Side-chain recognition between a minibinder and a DUF1499 protein

The surface covered by the binder consists mainly of two loops and their adjoining strands on a DUF1499 domain-containing protein from Alteribacter. One loop displays a lysine beside two aliphatic side chains, and the other is rich in aromatic rings. The binder is a helical protein of 73 residues that lays its second helix across both.

Target sequence: MGCLQEGRRGKNMSEVKRMKKLDLCPKNRRNCVSSLDGEAKKHATDPLPYTGSGEKALQKLHDLLRETNDCEVVRSESYYLHCVFKTKILRFKDDVEFIINETNEVIDVRSASRIGHYDFETNRKRIEEIRQQFSEA

Starting binder sequence: NQEERERREERMIRELRRIWRNLKRRGMLGEEEANELLFAAYILYYSATSERNRRELRGLIREWREELERARQ

Backbone model:
Amino acid sequence: MGCLQEGRRGKNMSEVKRMKKLDLCPKNRRNCVSSLDGEAKKHATDPLPYTGSGEKALQKLHDLLRETNDCEVVRSESYYLHCVFKTKILRFKDDVEFIINETNEVIDVRSASRIGHYDFETNRKRIEEIRQQFSEA
Amino acid sequence: NQEERERREERMIRELRRIWRNLKRRGMLGEEEANELLFAAYILYYSATSERNRRELRGLIREWREELERARQ
């Protein structure tokens, strides 16, 4: 059995290089927030803290997002989630990404509008609501 | 082509005005809704290829911001 136990064993070097990472927000826009170290204050938000297994914490978040209106989870991996939120009236898409940070026992987040420069704090408010819901679940 | 882009821009501007007016008439134009429509108007303004359309959007944005400010007082 030349077993390929994806997701349970370490991937070869080329597969490891494909792992998702969150990027800092573009400095010239105000429609992006993230919890990553190095963010300027206008882009900074808090991560989602958890205890215990990061994978279980991310599954809890996934279940929460599946129950959230106007949210579609478009990519789900053991360490990473990507969902797309749509705005109320015009259905513009905002990308919200989550990644496990086991070192700090948090789920790091990034929430950004796909276009434009100003979002009137929509992305920040969305993450604050998700963080609160995640802490209560 | 450029003429098609200008007509598309004009239609989008008309649609934004219509939505604002409809929401206002129905008592459904709160700050969140106004900010979303302003967001859309700014996006269109910076992507517009017609100077006439850019000028109209600049005026629309100013009008909407003033209206929102009056509603806050």

At the outset, the binder's Glu32, Glu33 and Glu36 face the target's first loop, around Lys88, Ile89 and Leu90. Farther along the helix, Phe39 and its neighbors meet the target's Phe92 and the second loop, from Ile115 to Phe120.

Nothing here was measured: the structures and all effects on binding come from computation. Each candidate carries one swap in the binder and is compared with the incumbent, the best design up to that point.

1. Glu36Arg is computed to be strongly unfavorable. The binder's glutamate hydrogen-bonds to the target's Thr87 and to the backbone of Lys88, Ile89 and Leu90. A carboxylate is well suited to accepting bonds from a loop's amide groups, whereas arginine is a longer, positively charged donor. The candidate has no reliable docked structure, so the loss of this anchor is an inference. The starting design remains the incumbent.

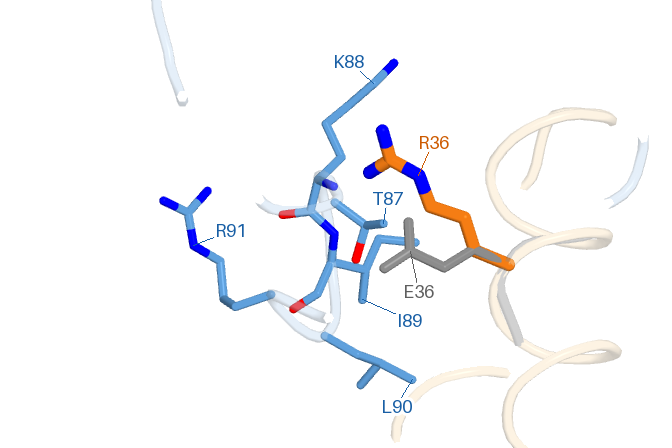
Glu36Arg laid onto the earlier design's pose near target residues Thr87 to Arg91, with the old side chain in gray, the new one in orange and the target's residues in blue. Each close-up shows one of several predicted models, with close polar atoms joined by dashes; the text follows the consensus of the predictions, so the two can differ.

2. Glu33Arg also gives a much poorer predicted binder. Glu33 forms a salt bridge with the target's Lys88 and rests against Ile89. Reversing its charge plausibly turns attraction to the lysine into repulsion, although this candidate too cannot be placed on the target with confidence. Glu33 stays.

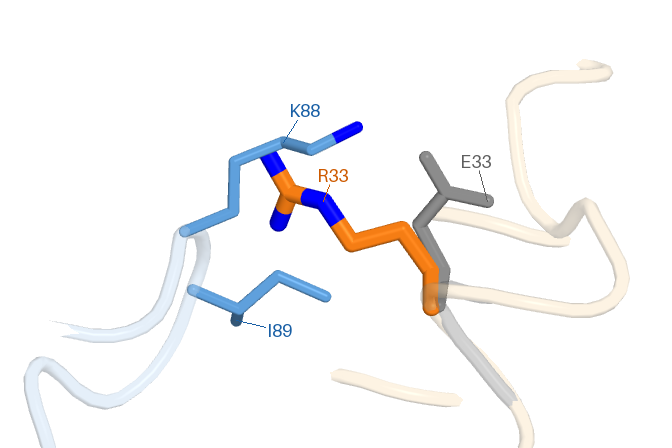
Glu33Arg superimposed on the earlier design's pose, beside the target's Lys88 and Ile89.

3. Phe39Arg brings a large predicted gain. The phenylalanine lies among the target's Phe92, Ile115, Tyr118, Asp119 and Phe120, in what looks like a site for a hydrophobic ring. Arginine keeps the contacts with Phe92, Asp119 and Phe120, and adds a salt bridge to Asp94 and a hydrogen bond to Ser113. The site evidently holds polar partners that a phenyl ring cannot satisfy. Elsewhere, the binder's Glu36 now touches Phe92 and its Tyr46 meets Tyr118. This candidate becomes the incumbent.

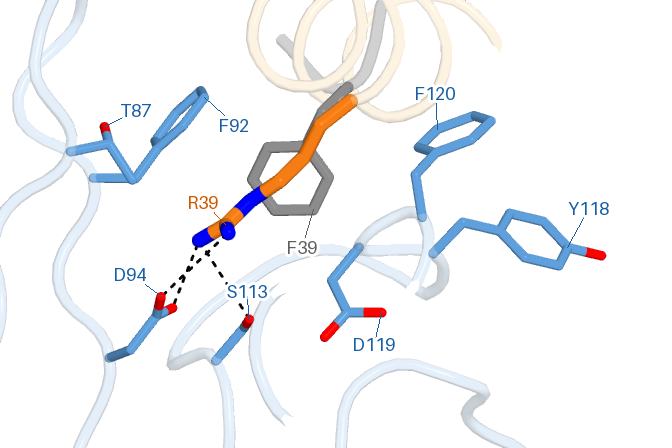
Phe39Arg among target residues including Phe92, Asp94, Ser113 and Phe120.

4. Arg58Glu leaves predicted binding essentially unchanged. The position lies on the binder's third helix, and neither side chain makes a lasting contact with the target. That probably explains why even a charge reversal goes unnoticed. The swap is not kept.

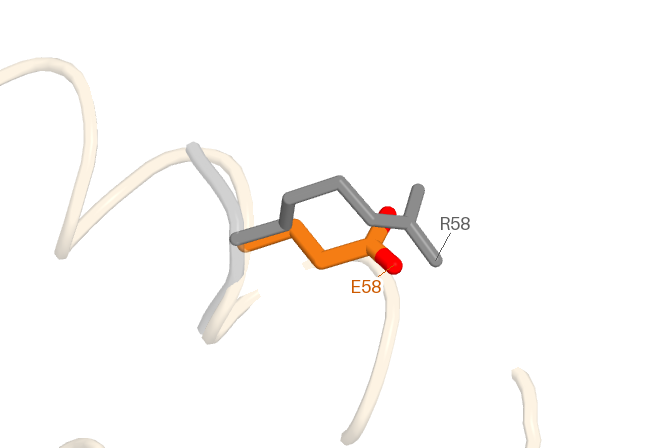
Arg58Glu, with no target residue near enough to be drawn.

5. Tyr46Glu is expected to help. The tyrosine, late in the second helix, leans on the target's Tyr118. Glutamate instead lies against His117 and hydrogen-bonds to it, suggesting that a polar partner for the histidine is worth more than the aromatic contact. The target's Phe120 meanwhile loses touch with the binder's Arg39 and gains Arg65. Glu46 joins Arg39 in the incumbent.

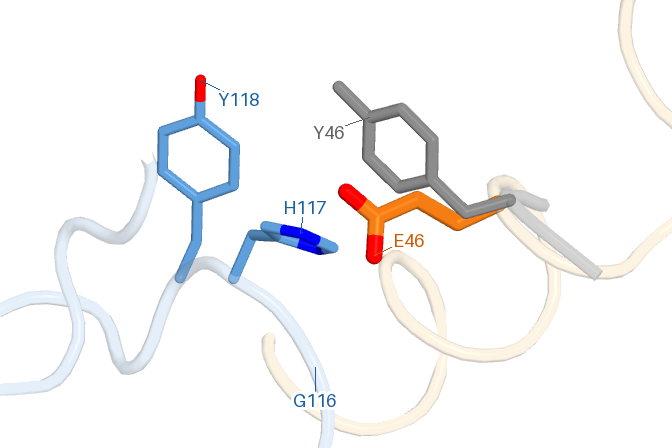
Tyr46Glu beside the target's Gly116, His117 and Tyr118.

6. With Arg39Lys, the binder is predicted to bind worse. Lysine preserves the salt bridge to the target's Asp94, the hydrogen bond to Ser113 and the contact with Phe92. It touches Phe120 in place of Asp119, while the binder's Arg65 comes away from Phe120. Positive charge is therefore not the whole requirement. Arginine's flat guanidinium group may offer better bonding geometry and a broader face to the nearby rings, and it is retained.

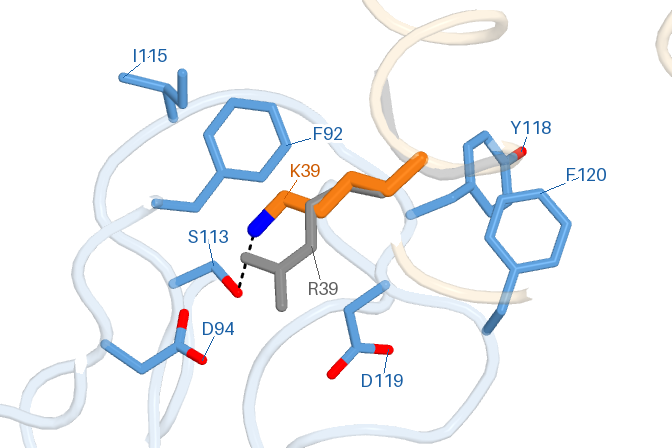
Arg39Lys with the target's Phe92, Asp94, Ser113, Asp119 and Phe120.

7. Glu46Arg results in a predicted loss. Arginine still touches the target's His117 and hydrogen-bonds to it, so the contacts alone do not explain the result. One possibility is that the histidine and its surroundings prefer a negatively charged acceptor to a positively charged donor. The incumbent keeps Glu46.

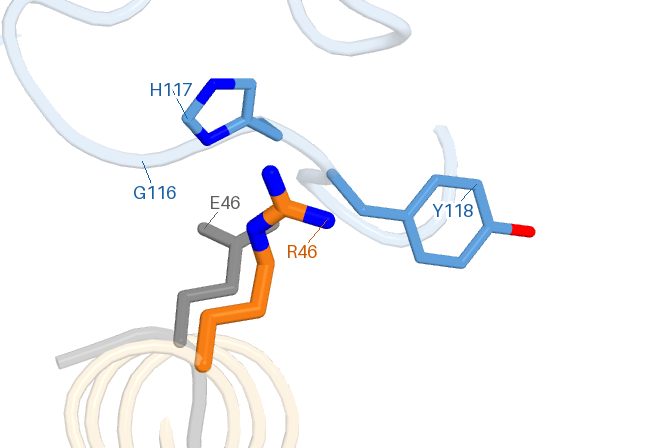
Glu46Arg next to the target's His117, flanked by Gly116 and Tyr118.

8. Glu32Lys is computed to be neutral. In the incumbent, Glu32 rests against the target's Lys88. The lysine gives up that contact and forms a salt bridge with the target's Glu129. Position 32 seems able to find a partner with either charge, unlike its neighbor at 33, but the incumbent stands.

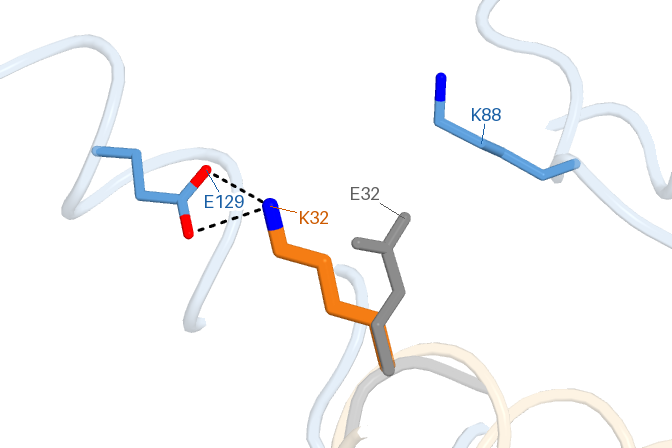
Glu32Lys with the target's Lys88 and Glu129.

9. Arg65Ala makes no appreciable difference to predicted binding. Arg65 reaches from the third helix to the target's Phe120, and alanine is too short to do so. The salt bridge between the binder's Glu33 and Lys88 also disappears. Neither interaction seems essential, which hints that Glu33Arg did more than remove a bridge. Arg65 remains.

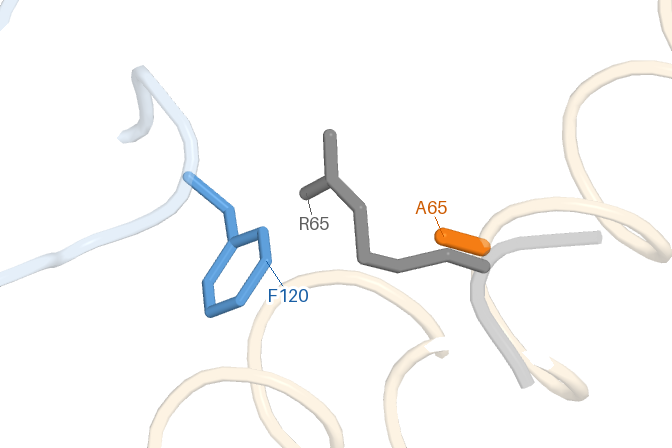
Arg65Ala near the target's Phe120.

10. For Arg72Tyr, predicted binding is about the same. Arg72, near the end of the binder, sits close to the like charge of the target's Lys125. Tyrosine removes that pairing and makes no persistent contact of its own. Any repulsion is presumably weak at this edge of the interface, and the swap is set aside.

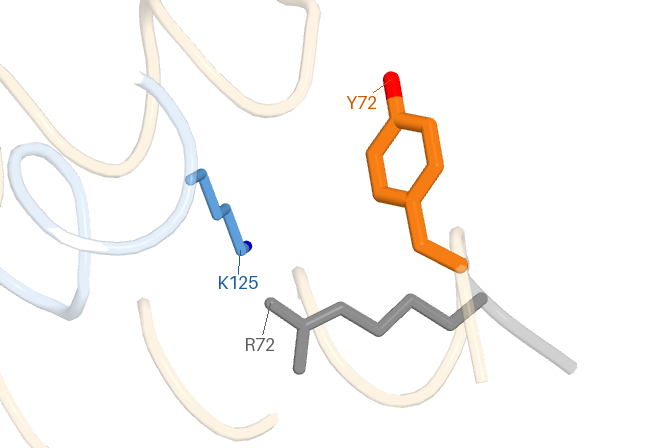
Arg72Tyr near the target's Lys125.

11. Glu46Gln is expected to hurt. Glutamine has nearly the shape of glutamate but no charge. It retains the hydrogen bond to the target's His117 while losing the close packing against it. Elsewhere, Arg39 regains the target's Phe120 and Glu33 loses its bridge to Lys88. With tyrosine, arginine and glutamine all trailing glutamate, the negative charge is the likeliest advantage, and Glu46 stays.

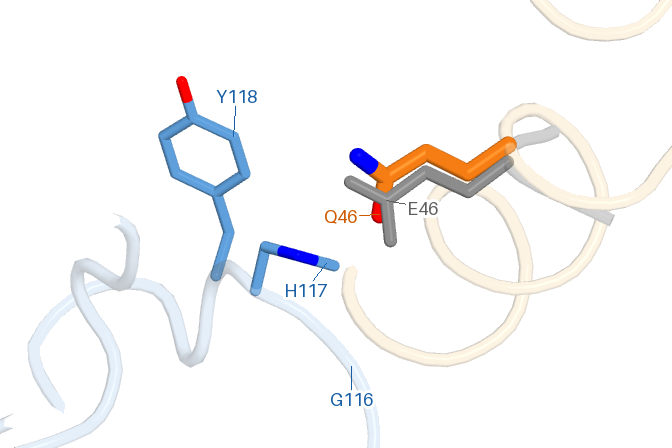
Glu46Gln alongside the target's Gly116, His117 and Tyr118.

12. Leu37Glu produces a far poorer predicted binder. The leucine only grazes the target's Leu90, and glutamate brushes Ile89 and Leu90 just as lightly. Larger changes appear around it: the binder's Leu23 leaves Ile89, and the salt bridges from Glu31 to Lys125 and from Glu33 to Lys88 are lost. New contacts of Glu36 with Lys88 and Arg39 with Phe120 do not compensate. A charge beside this hydrophobic patch is probably costly to strip of water, and it may also unsettle the packing of the binder's helices. Leu37 is kept.

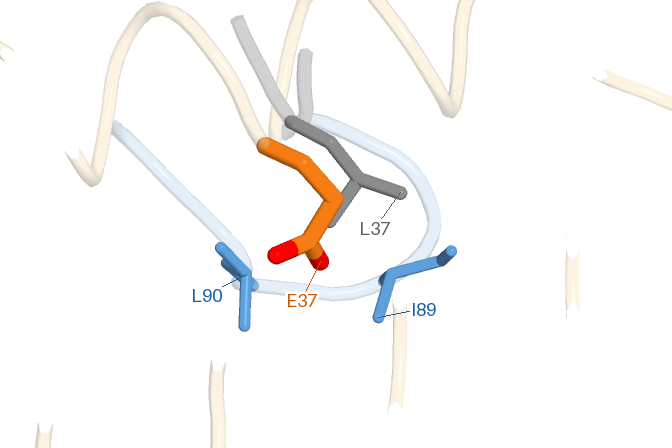
Leu37Glu facing the target's Ile89 and Leu90.

13. Asn35Asp yields neither a predicted gain nor a loss. Both side chains lie against the target's Phe120, and aspartate adds a salt bridge to Lys125. The binder's Leu37 also picks up a contact with Ile89. A new ion pair need not pay, perhaps because both charges are already well solvated by water. The incumbent is unchanged.

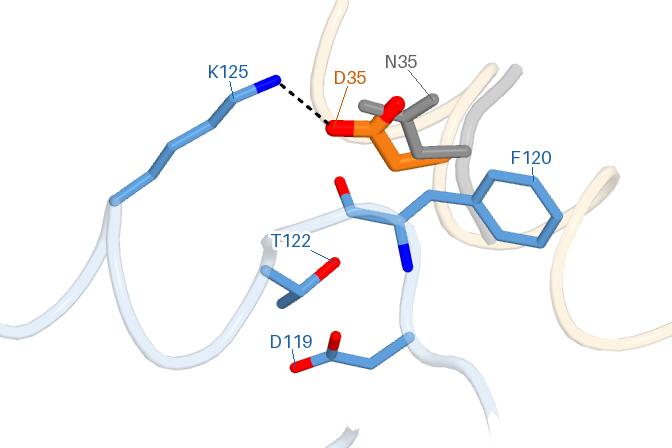
Asn35Asp with the target's Asp119, Phe120, Thr122 and Lys125.

14. Ile43Gln is computed to be unfavorable. Isoleucine sits against the target's Phe92 and Ile115, and glutamine touches the same residues. The difference probably lies in chemistry, since an amide takes the place of a branched hydrocarbon between nonpolar partners and gains no hydrogen bond to the target. Ile43 stays.

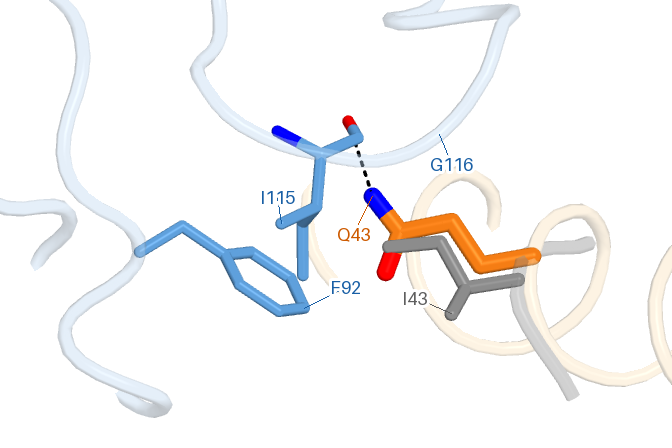
Ile43Gln against the target's Phe92, Ile115 and Gly116.

15. Ala40Gly gives a better predicted binder. Alanine's methyl group presses on the target's Phe92, whereas glycine only skims Phe92 and Leu90. Around it, the binder's Leu16 and Leu37 settle onto Leu90, and Arg39 returns to Phe120. In exchange, Leu23 loses Ile89, Glu36 loses Phe92 and Arg65 loses Phe120. Glycine usually destabilizes a helix, but removing the methyl may let this one seat more comfortably against Leu90. Gly40 enters the incumbent.

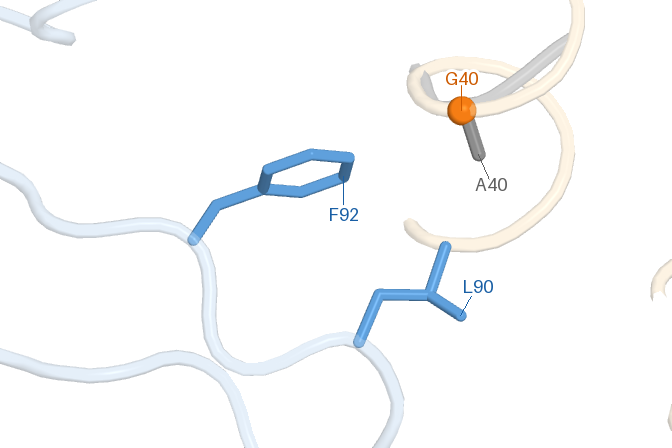
Ala40Gly opposite the target's Leu90 and Phe92.

16. With Glu36Asp, the binder is predicted to bind better. Aspartate reproduces glutamate's hydrogen bonds to the target's Thr87 and to the backbone of Lys88, Ile89 and Leu90, along with its packing. The binder's Leu23 regains Ile89, although Arg39 now lies near the like charge of the target's Arg126. The direct contacts do not account for the gain. A shorter side chain may hold the same carboxylate with less loss of flexibility, or draw the loop closer. This candidate becomes the incumbent.

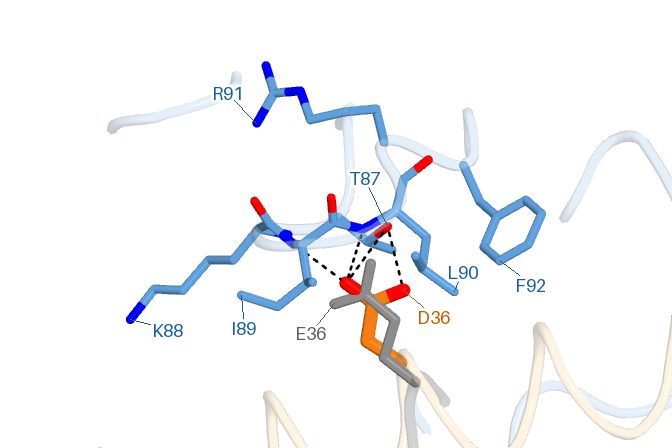
Glu36Asp beside the target segment running from Thr87 to Phe92.

The best design overall carries Glu36Asp, Phe39Arg, Ala40Gly and Tyr46Glu. It is predicted to bind far better than the starting design, and its interface is modelled with confidence.

Final binder sequence: NQEERERREERMIRELRRIWRNLKRRGMLGEEEANDLLRGAYILYESATSERNRRELRGLIREWREELERARQ

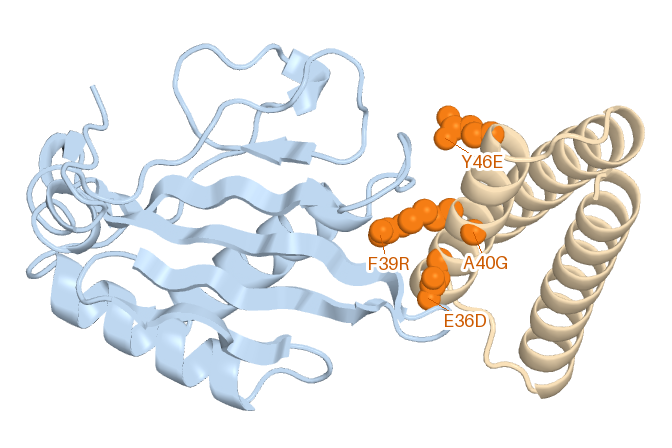
The whole final complex, with the target in pale blue, the binder in pale orange and the side chains that differ from the start as orange spheres.

The predictions favor a helix with polar anchors at binder positions 36, 39 and 46. Position 36 calls for a carboxylate, preferably aspartate, to engage the target's Thr87 and the adjoining loop backbone. Position 39 does best with arginine, which reaches Asp94 and Ser113 past aromatic neighbors and outperforms both phenylalanine and lysine. Position 46 prefers glutamate opposite His117.

Around these anchors, the predictions favor glutamate at 33 near the target's Lys88, leucine at 37 against Leu90, isoleucine at 43 against Phe92 and Ile115, and glycine over alanine at 40. They argue against arginine at 33, 36 or 46, a neutral amide at 43 or 46, and an acid at 37. Positions 32, 35, 58, 65 and 72 tolerate the swaps tried, and the new salt bridges formed from 32 and 35 bring no predicted benefit.